User: The target is the ribonuclease E inhibitor RraB from Sphingomonadaceae: MVGAAVIDAVADVEIRWQSHVVTLFDENAEVLRGMRDRGVDLDVERTVDFSHIFPTERDAHNFIQACSKAGFAAVKTTVADMDDFDVTVSKAMTPSCVQISETEDLLGKLASRHNGRADGWGFWSN
The starting nanobody is: QVQLVETGGGLVQPGGSLRLSCTASGFISYSMRGTWYRQAPGKQRELVAVISGGGGEANYTDSVRGRFTISRDNTKNMVYLQMNSLKPEDTAVYYCNVNPLESWGQGTQVTVSS

This is the structural model for those sequences.
Amino acid sequence: MVGAAVIDAVADVEIRWQSHVVTLFDENAEVLRGMRDRGVDLDVERTVDFSHIFPTERDAHNFIQACSKAGFAAVKTTVADMDDFDVTVSKAMTPSCVQISETEDLLGKLASRHNGRADGWGFWSN
Amino acid sequence: QVQLVETGGGLVQPGGSLRLSCTASGFISYSMRGTWYRQAPGKQRELVAVISGGGGEANYTDSVRGRFTISRDNTKNMVYLQMNSLKPEDTAVYYCNVNPLESWGQGTQVTVSS
């Protein structure tokens, strides 16, 4: 009984981690396939912007500092008439599903440590 | 060179419906926050609706809550605003934006008149 319960708890943690990454990957793969179908060249290096939303300015500031320590460029972007604080993190990459999904997951986990969340990504097509 | 294109506006009677569409030419986004604003003659631009990047969270200004629905199709890079039960007070030019874009398109005129 106890050994089975411990094994189930470990398996549940691994399932949750795997589920989160697979979900991001599947969503991003569909989006990128759509971009490719519309003629976007995905084999060119681009600056990909990852957006994050925070409930307070202090949380956004702390996230920016954490990004700087991790070697990321982060810029606060504020939308007028909203109570949220937006931080965009930019990274040069060839926008593969793996690179986008892993970067989105890494930055999303970092944002969650500061009460924030990931809110998408994008890049300039030219 | 960002070009925001709003479509779907028009003249409609009170109680009618319209569906607005938004795309951003030159910037390809997935799951970034989408917003709709409107500006009536002689007034400041005001927020109408916002949708999260993933599309699971939406919020609305009080005057449109329950009548307007913001949605998105990330595979087509589109953001939509379904406007039902339209009132003369909804008459305005409607603009979209996607975060982090700070430029504005020409908008689409919505006129609600009997």
Where do they meet?

Expert: The nanobody's CDR1 loop pairs with the target strand around Trp121 and Phe123, beside a helix, while CDR2 lies near Asp119. Numbering is sequential along each chain. All structures and binding effects here are computed, not measured.

User: Swaps are in the nanobody, each judged against the best design so far, the reference. In CDR1, Ile28 packs against the target's Met35, Val40, Phe123 and Ser125. Does valine in its place tighten or loosen binding?

Expert: Seemingly neither, by prediction, so the reference stays. Valine loses only the target's Val40, apparently a dispensable contact.

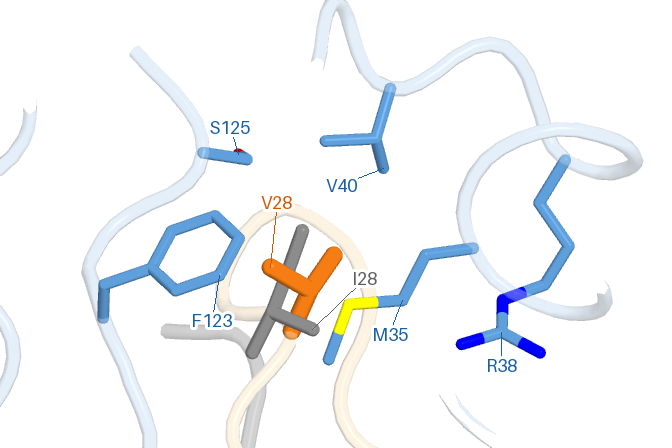
Valine replacing Ile28 near the target's Val40 and Phe123, with the old side chain gray, the new orange and target residues blue. In every panel, a dashed line is a polar contact in that particular model; the text counts only contacts that most of the models share.

User: Tyr30 touches the target's Glu27, Val31 and Trp121; in CDR2, Val50 touches its Met82 and Gly53 its Asp119. Are glutamate, leucine and asparagine, respectively, worth adopting?

Expert: No, predicted binding declines. The model cannot place this variant reliably, so contacts offer no explanation.

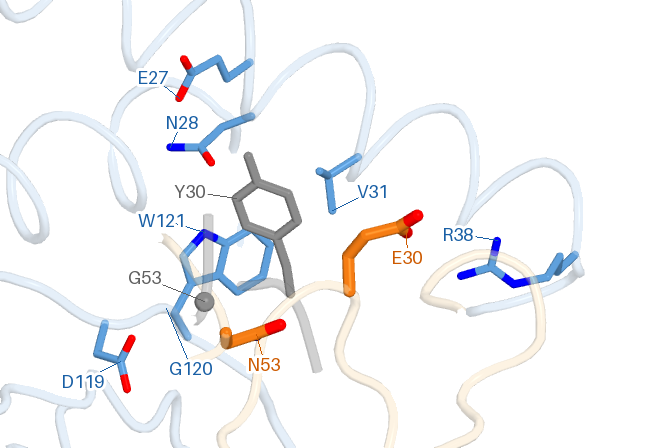
Glutamate replacing Tyr30 and asparagine replacing Gly53, near the target's Glu27 and Asp119.

User: CDR2's Gly54 grazes the target's Asp119. True or false: lysine in its place strengthens binding.

Expert: True, predicted binding improves, and this becomes the reference. Lysine forms salt bridges with the target's Glu27 and Glu104, though simply having a side chain here may be what helps.

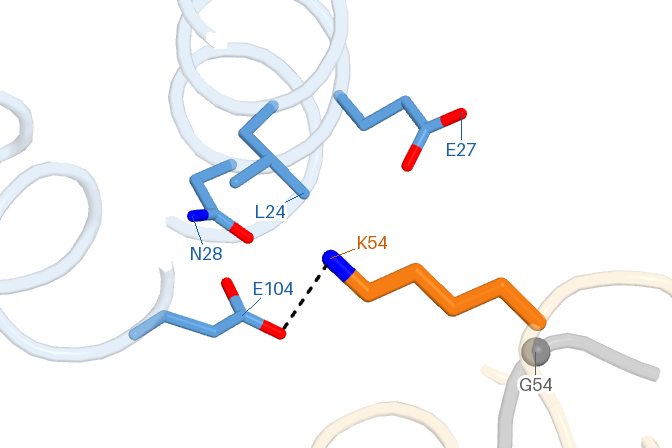
Lysine replacing Gly54, near the target's Glu27 and Glu104.

User: Tyr30 rests on the target's Val31 and Trp121, and CDR2's Ser52 hydrogen-bonds to its Arg117. How would you classify binding with asparagine in place of Tyr30 and tyrosine in place of Ser52?

Expert: Increased, as modelled, and both join the reference. Asn30 adds a hydrogen bond to the target's Trp121 backbone, while Tyr52 packs against its Ile53 and hydrogen-bonds to its Asp84. Either swap could be responsible.

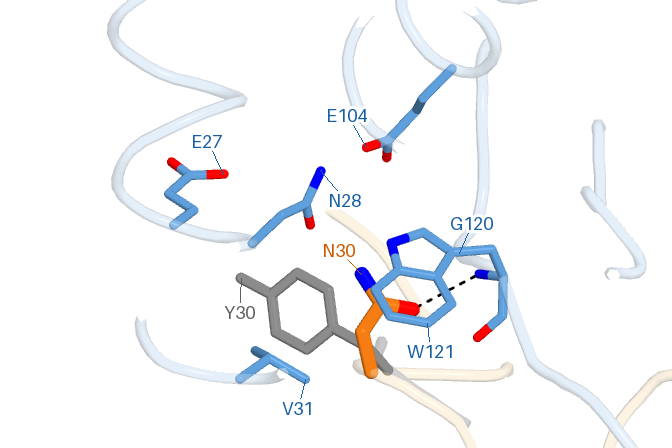
Asparagine replacing Tyr30, near the target's Val31 and Trp121.

User: CDR1's Gly26 bonds to the target's Ser125, Phe27 lies along its residues 122 to 124, and Gly53 bonds to its Asp119. With methionine, tyrosine and leucine, respectively, is binding tightened or loosened?

Expert: Loosened greatly, the predictions suggest. Tyr27 gains a hydrogen bond to the target's Asp49, but the nanobody's Arg33 and Lys54 lose their hold on its Asp119. Leu53 may crowd that spot.

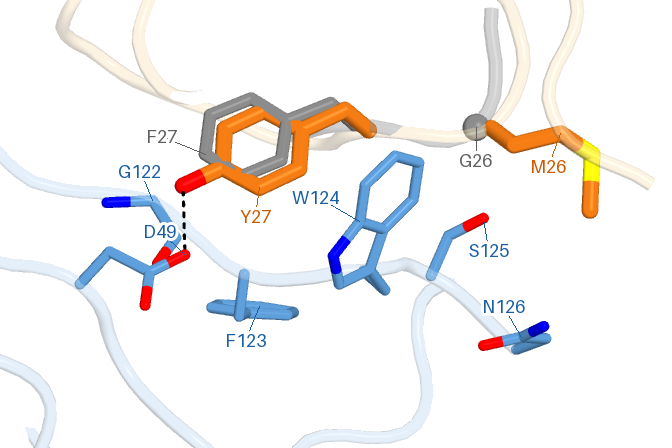
Tyrosine replacing Phe27 and methionine replacing Gly26, near the target's Asp49 and Trp124.

User: CDR1's Ser29 brushes the target's Met35, Asn30 bonds to its Trp121, and Tyr52 to its Asp84. Would aspartate, serine and methionine, respectively, be worth keeping?

Expert: No, computed binding declines. Asp29 hardly engages and Ser30 still holds the target's Trp121, but Met52 loses its Asp84, one possible cause.

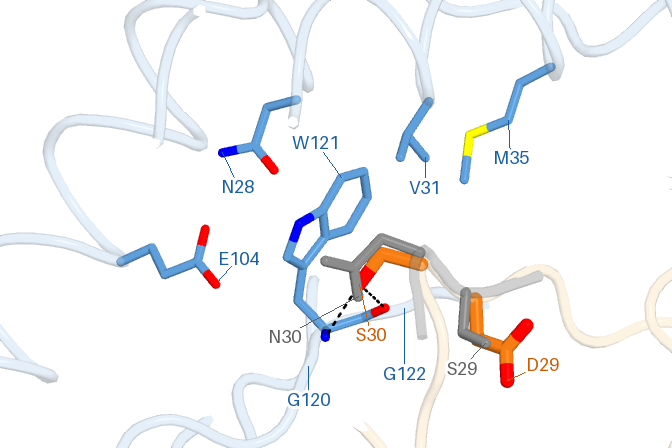
Serine replacing Asn30 and aspartate replacing Ser29, near the target's Met35 and Trp121.

User: CDR1's Arg33 packs on the target's Ile53 and forms salt bridges with its Asp86 and Asp119. True or false: leucine in place of Arg33 strengthens binding.

Expert: False; predicted binding weakens. Leucine makes only glancing contact, and this acidic patch probably needs a long, positive side chain.

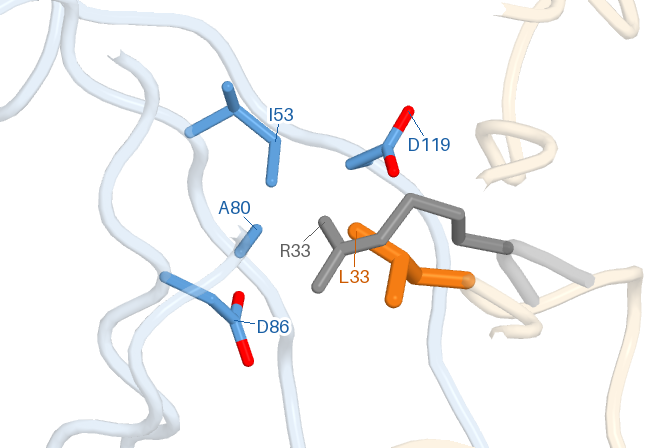
Leucine replacing Arg33, near the target's Asp86 and Asp119.

User: How would you classify binding with asparagine in place of that salt-bridging Arg33?

Expert: Decreased, by prediction. Short, neutral asparagine scarcely reaches the aspartates, so polarity alone seems insufficient.

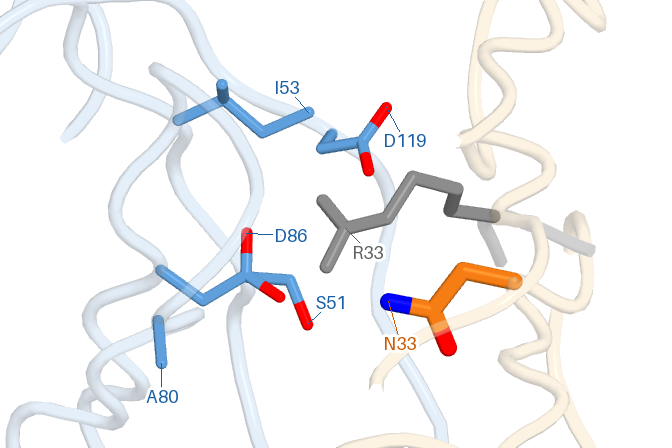
Asparagine replacing Arg33, near the target's Ser51, Asp86 and Asp119.

User: Take tyrosine in place of both strand-hugging Phe27 and salt-bridging Arg33, plus valine in place of Tyr52, which holds the target's Asp84. Tighter or looser?

Expert: Much looser, as modelled. The new tyrosines hydrogen-bond to the target's Asp49 and Asp86, but Arg33's salt bridges vanish and Val52 hardly engages. Those losses probably dominate.

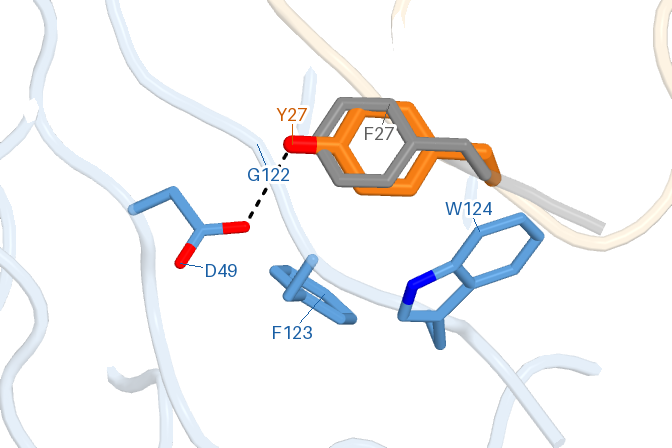
Tyrosine replacing Phe27, near the target's Asp49 and Trp124.

User: Is glutamine worth adopting in place of Ile28, which nestles by the target's Met35 and Val40?

Expert: Not especially; predicted binding barely changes, and the reference stands. Glutamine keeps the packing and backbone pairing and adds hydrogen bonds to the target's Arg38 and Ser125. This position appears tolerant.

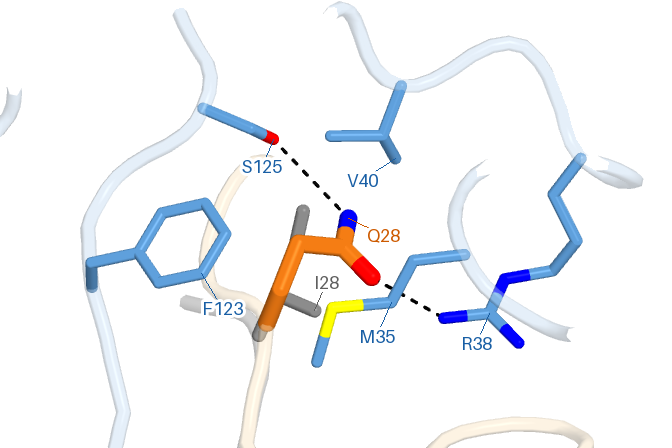
Glutamine replacing Ile28, near the target's Arg38 and Ser125.

User: Lys54 pairs with the target's Glu27 and Glu104 and touches its Asp119. True or false: valine in its place strengthens binding.

Expert: False; computed binding is essentially unchanged, and lysine stays. Valine loses both salt bridges yet keeps the packing and backbone bond to the target's Asp119, suggesting that charge is optional here.

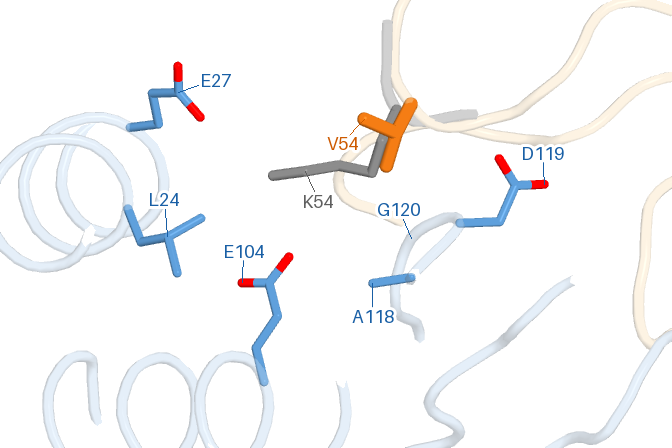
Valine replacing Lys54, near the target's Glu27, Glu104 and Asp119.

User: Ile28 packs on the target's Met35, Ser29 skims it, and Tyr52 holds its Ile53 and Asp84. How would you classify binding with leucine, methionine and alanine, respectively?

Expert: Decreased, in the model. Leu28 keeps isoleucine's contacts, Met29 finds no lasting partner, and Ala52 gives up the ring's packing and hydrogen bond, plausibly the main cost.

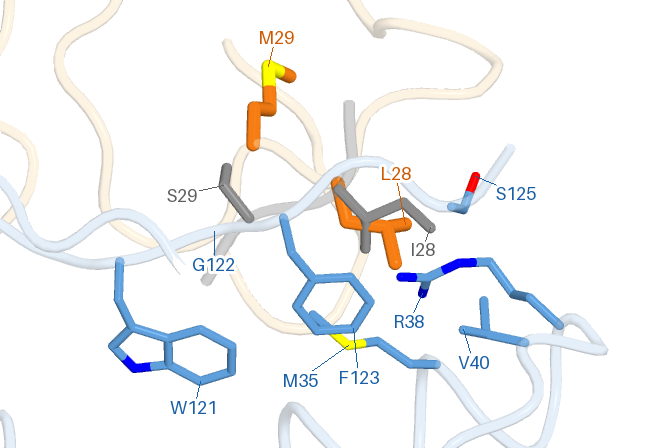
Leucine replacing Ile28 and methionine replacing Ser29, near the target's Met35 and Phe123.

User: CDR1's Ser31 lightly touches the target's residues 119 to 121, Arg33 bridges its aspartates, and Tyr52 bonds to its Asp84. Do lysine, serine and phenylalanine, respectively, tighten or loosen binding?

Expert: They are predicted to loosen it sharply. Lys31 and Ser33 only graze the target, and Phe52 packs but cannot hydrogen-bond. Losing arginine likely contributes.

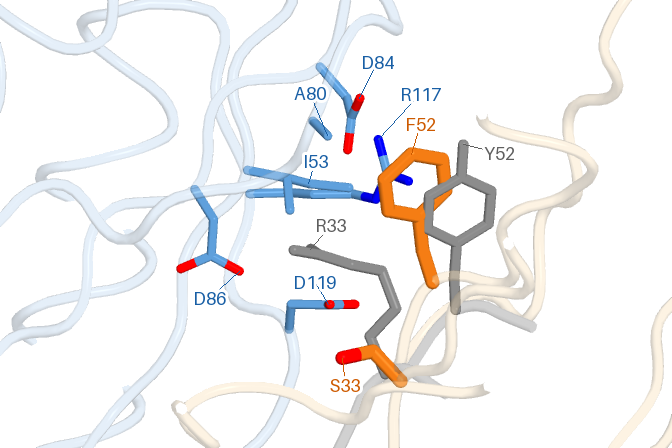
Phenylalanine replacing Tyr52 and serine replacing Arg33, near the target's Asp84 and Asp86.

User: Would proline be worth keeping in place of Arg33, partner to the target's Asp86 and Asp119?

Expert: No, predicted binding declines steeply. Proline forfeits the salt bridges and may also distort the nanobody's backbone.

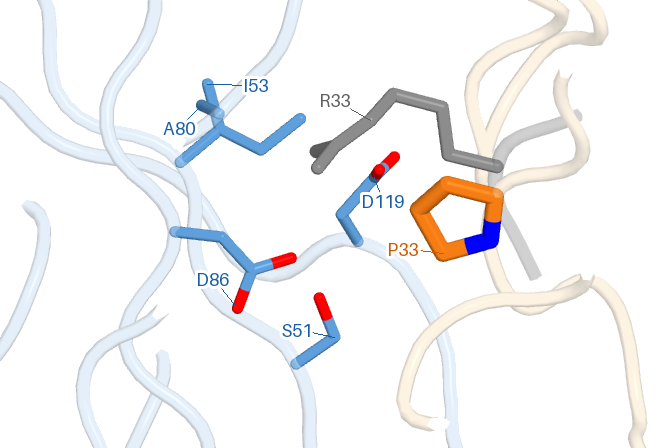
Proline replacing Arg33, near the target's Asp86 and Asp119.

User: Ser31 skims the target's strand, Gly53 bonds to its Asp119, and CDR3's Asn99 to its Ser51 and Asp86. True or false: arginine, aspartate and lysine, respectively, strengthen binding.

Expert: False; modelled binding weakens. Arg31 gains salt bridges, but Asp53 sits near the target's Glu104 and Asp119, probably repelling them. Lys99 loses asparagine's hydrogen bonds, and Asn30 its backbone pairing.

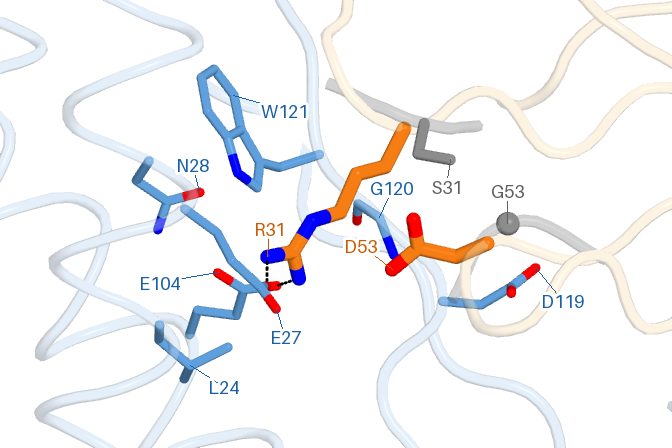
Arginine replacing Ser31 and aspartate replacing Gly53, near the target's Glu27, Glu104 and Asp119.

User: Phe27 lines the target's strand, Ser29 brushes its Met35, and CDR3's Pro100 packs on its Asp49. How would you classify binding with leucine, tyrosine and asparagine, respectively?

Expert: Increased, by prediction, giving a new reference. Leu27 touches only the target's Trp124, Tyr29 packs on its Val31, Met35 and Trp121, and Asn100 hydrogen-bonds to its Thr78. The nanobody's Ser31 takes over backbone pairing from Asn30. CDR1 may sit better, but no swap can be credited alone.

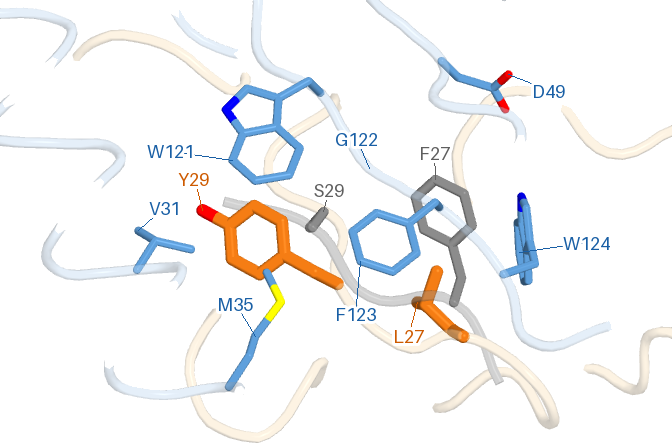
Tyrosine replacing Ser29 and leucine replacing Phe27, near the target's Val31, Met35 and Trp121.

User: CDR1's Met32 packs on the target's Asp49, Ser51 and residues 120 to 122, and CDR3's Leu101 on its Trp124. With isoleucine and tryptophan, respectively, is binding tightened or loosened?

Expert: Loosened, the predictions indicate. Trp101 still meets the target's Trp124, but Ile32 makes no stable contact, perhaps lacking methionine's flexible reach.

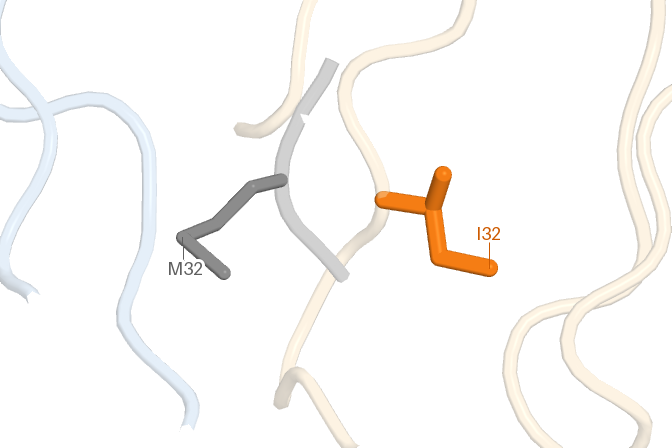
Isoleucine replacing Met32, with the old binder laid onto the new pose and no target residue close enough to draw.

User: Which design comes out best, and what does this target want?

Expert: The best carries Leu27, Tyr29, Asn30, Tyr52, Lys54 and Asn100: QVQLVETGGGLVQPGGSLRLSCTASGLIYNSMRGTWYRQAPGKQRELVAVIYGKGGEANYTDSVRGRFTISRDNTKNMVYLQMNSLKPEDTAVYYCNVNNLESWGQGTQVTVSS

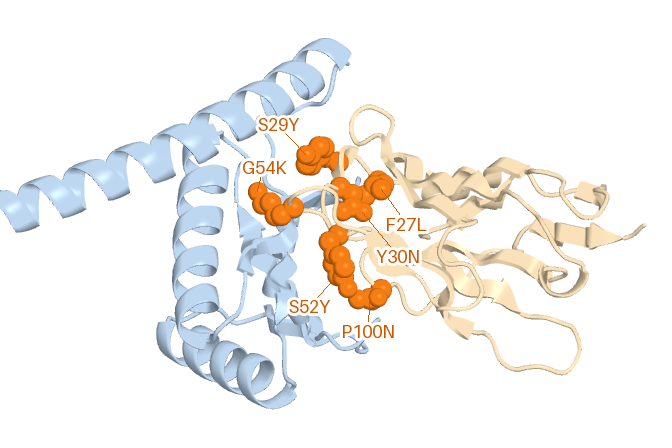
The whole final complex, target pale blue and nanobody pale orange, with changed side chains as orange spheres.

Its predicted binding is far better than the start's, with moderate confidence in the interface.

The predictions favor CDR1 pairing with the target's strand and, most clearly, arginine at nanobody position 33, which finally bridges the target's Asp81 and Asp86. Position 54 does better with lysine or valine than glycine, and position 28 accepts isoleucine, valine or glutamine.

Evidence from combined swaps is less certain. It favors tyrosine at 29 against the target's helix, flexible methionine at 32, tyrosine at 52 for packing and hydrogen bonding, and asparagines at 99 and 100 as polar partners. The predictions argue against replacing Arg33, especially with proline, and more tentatively against bulk or negative charge at position 53, beside the target's Asp119.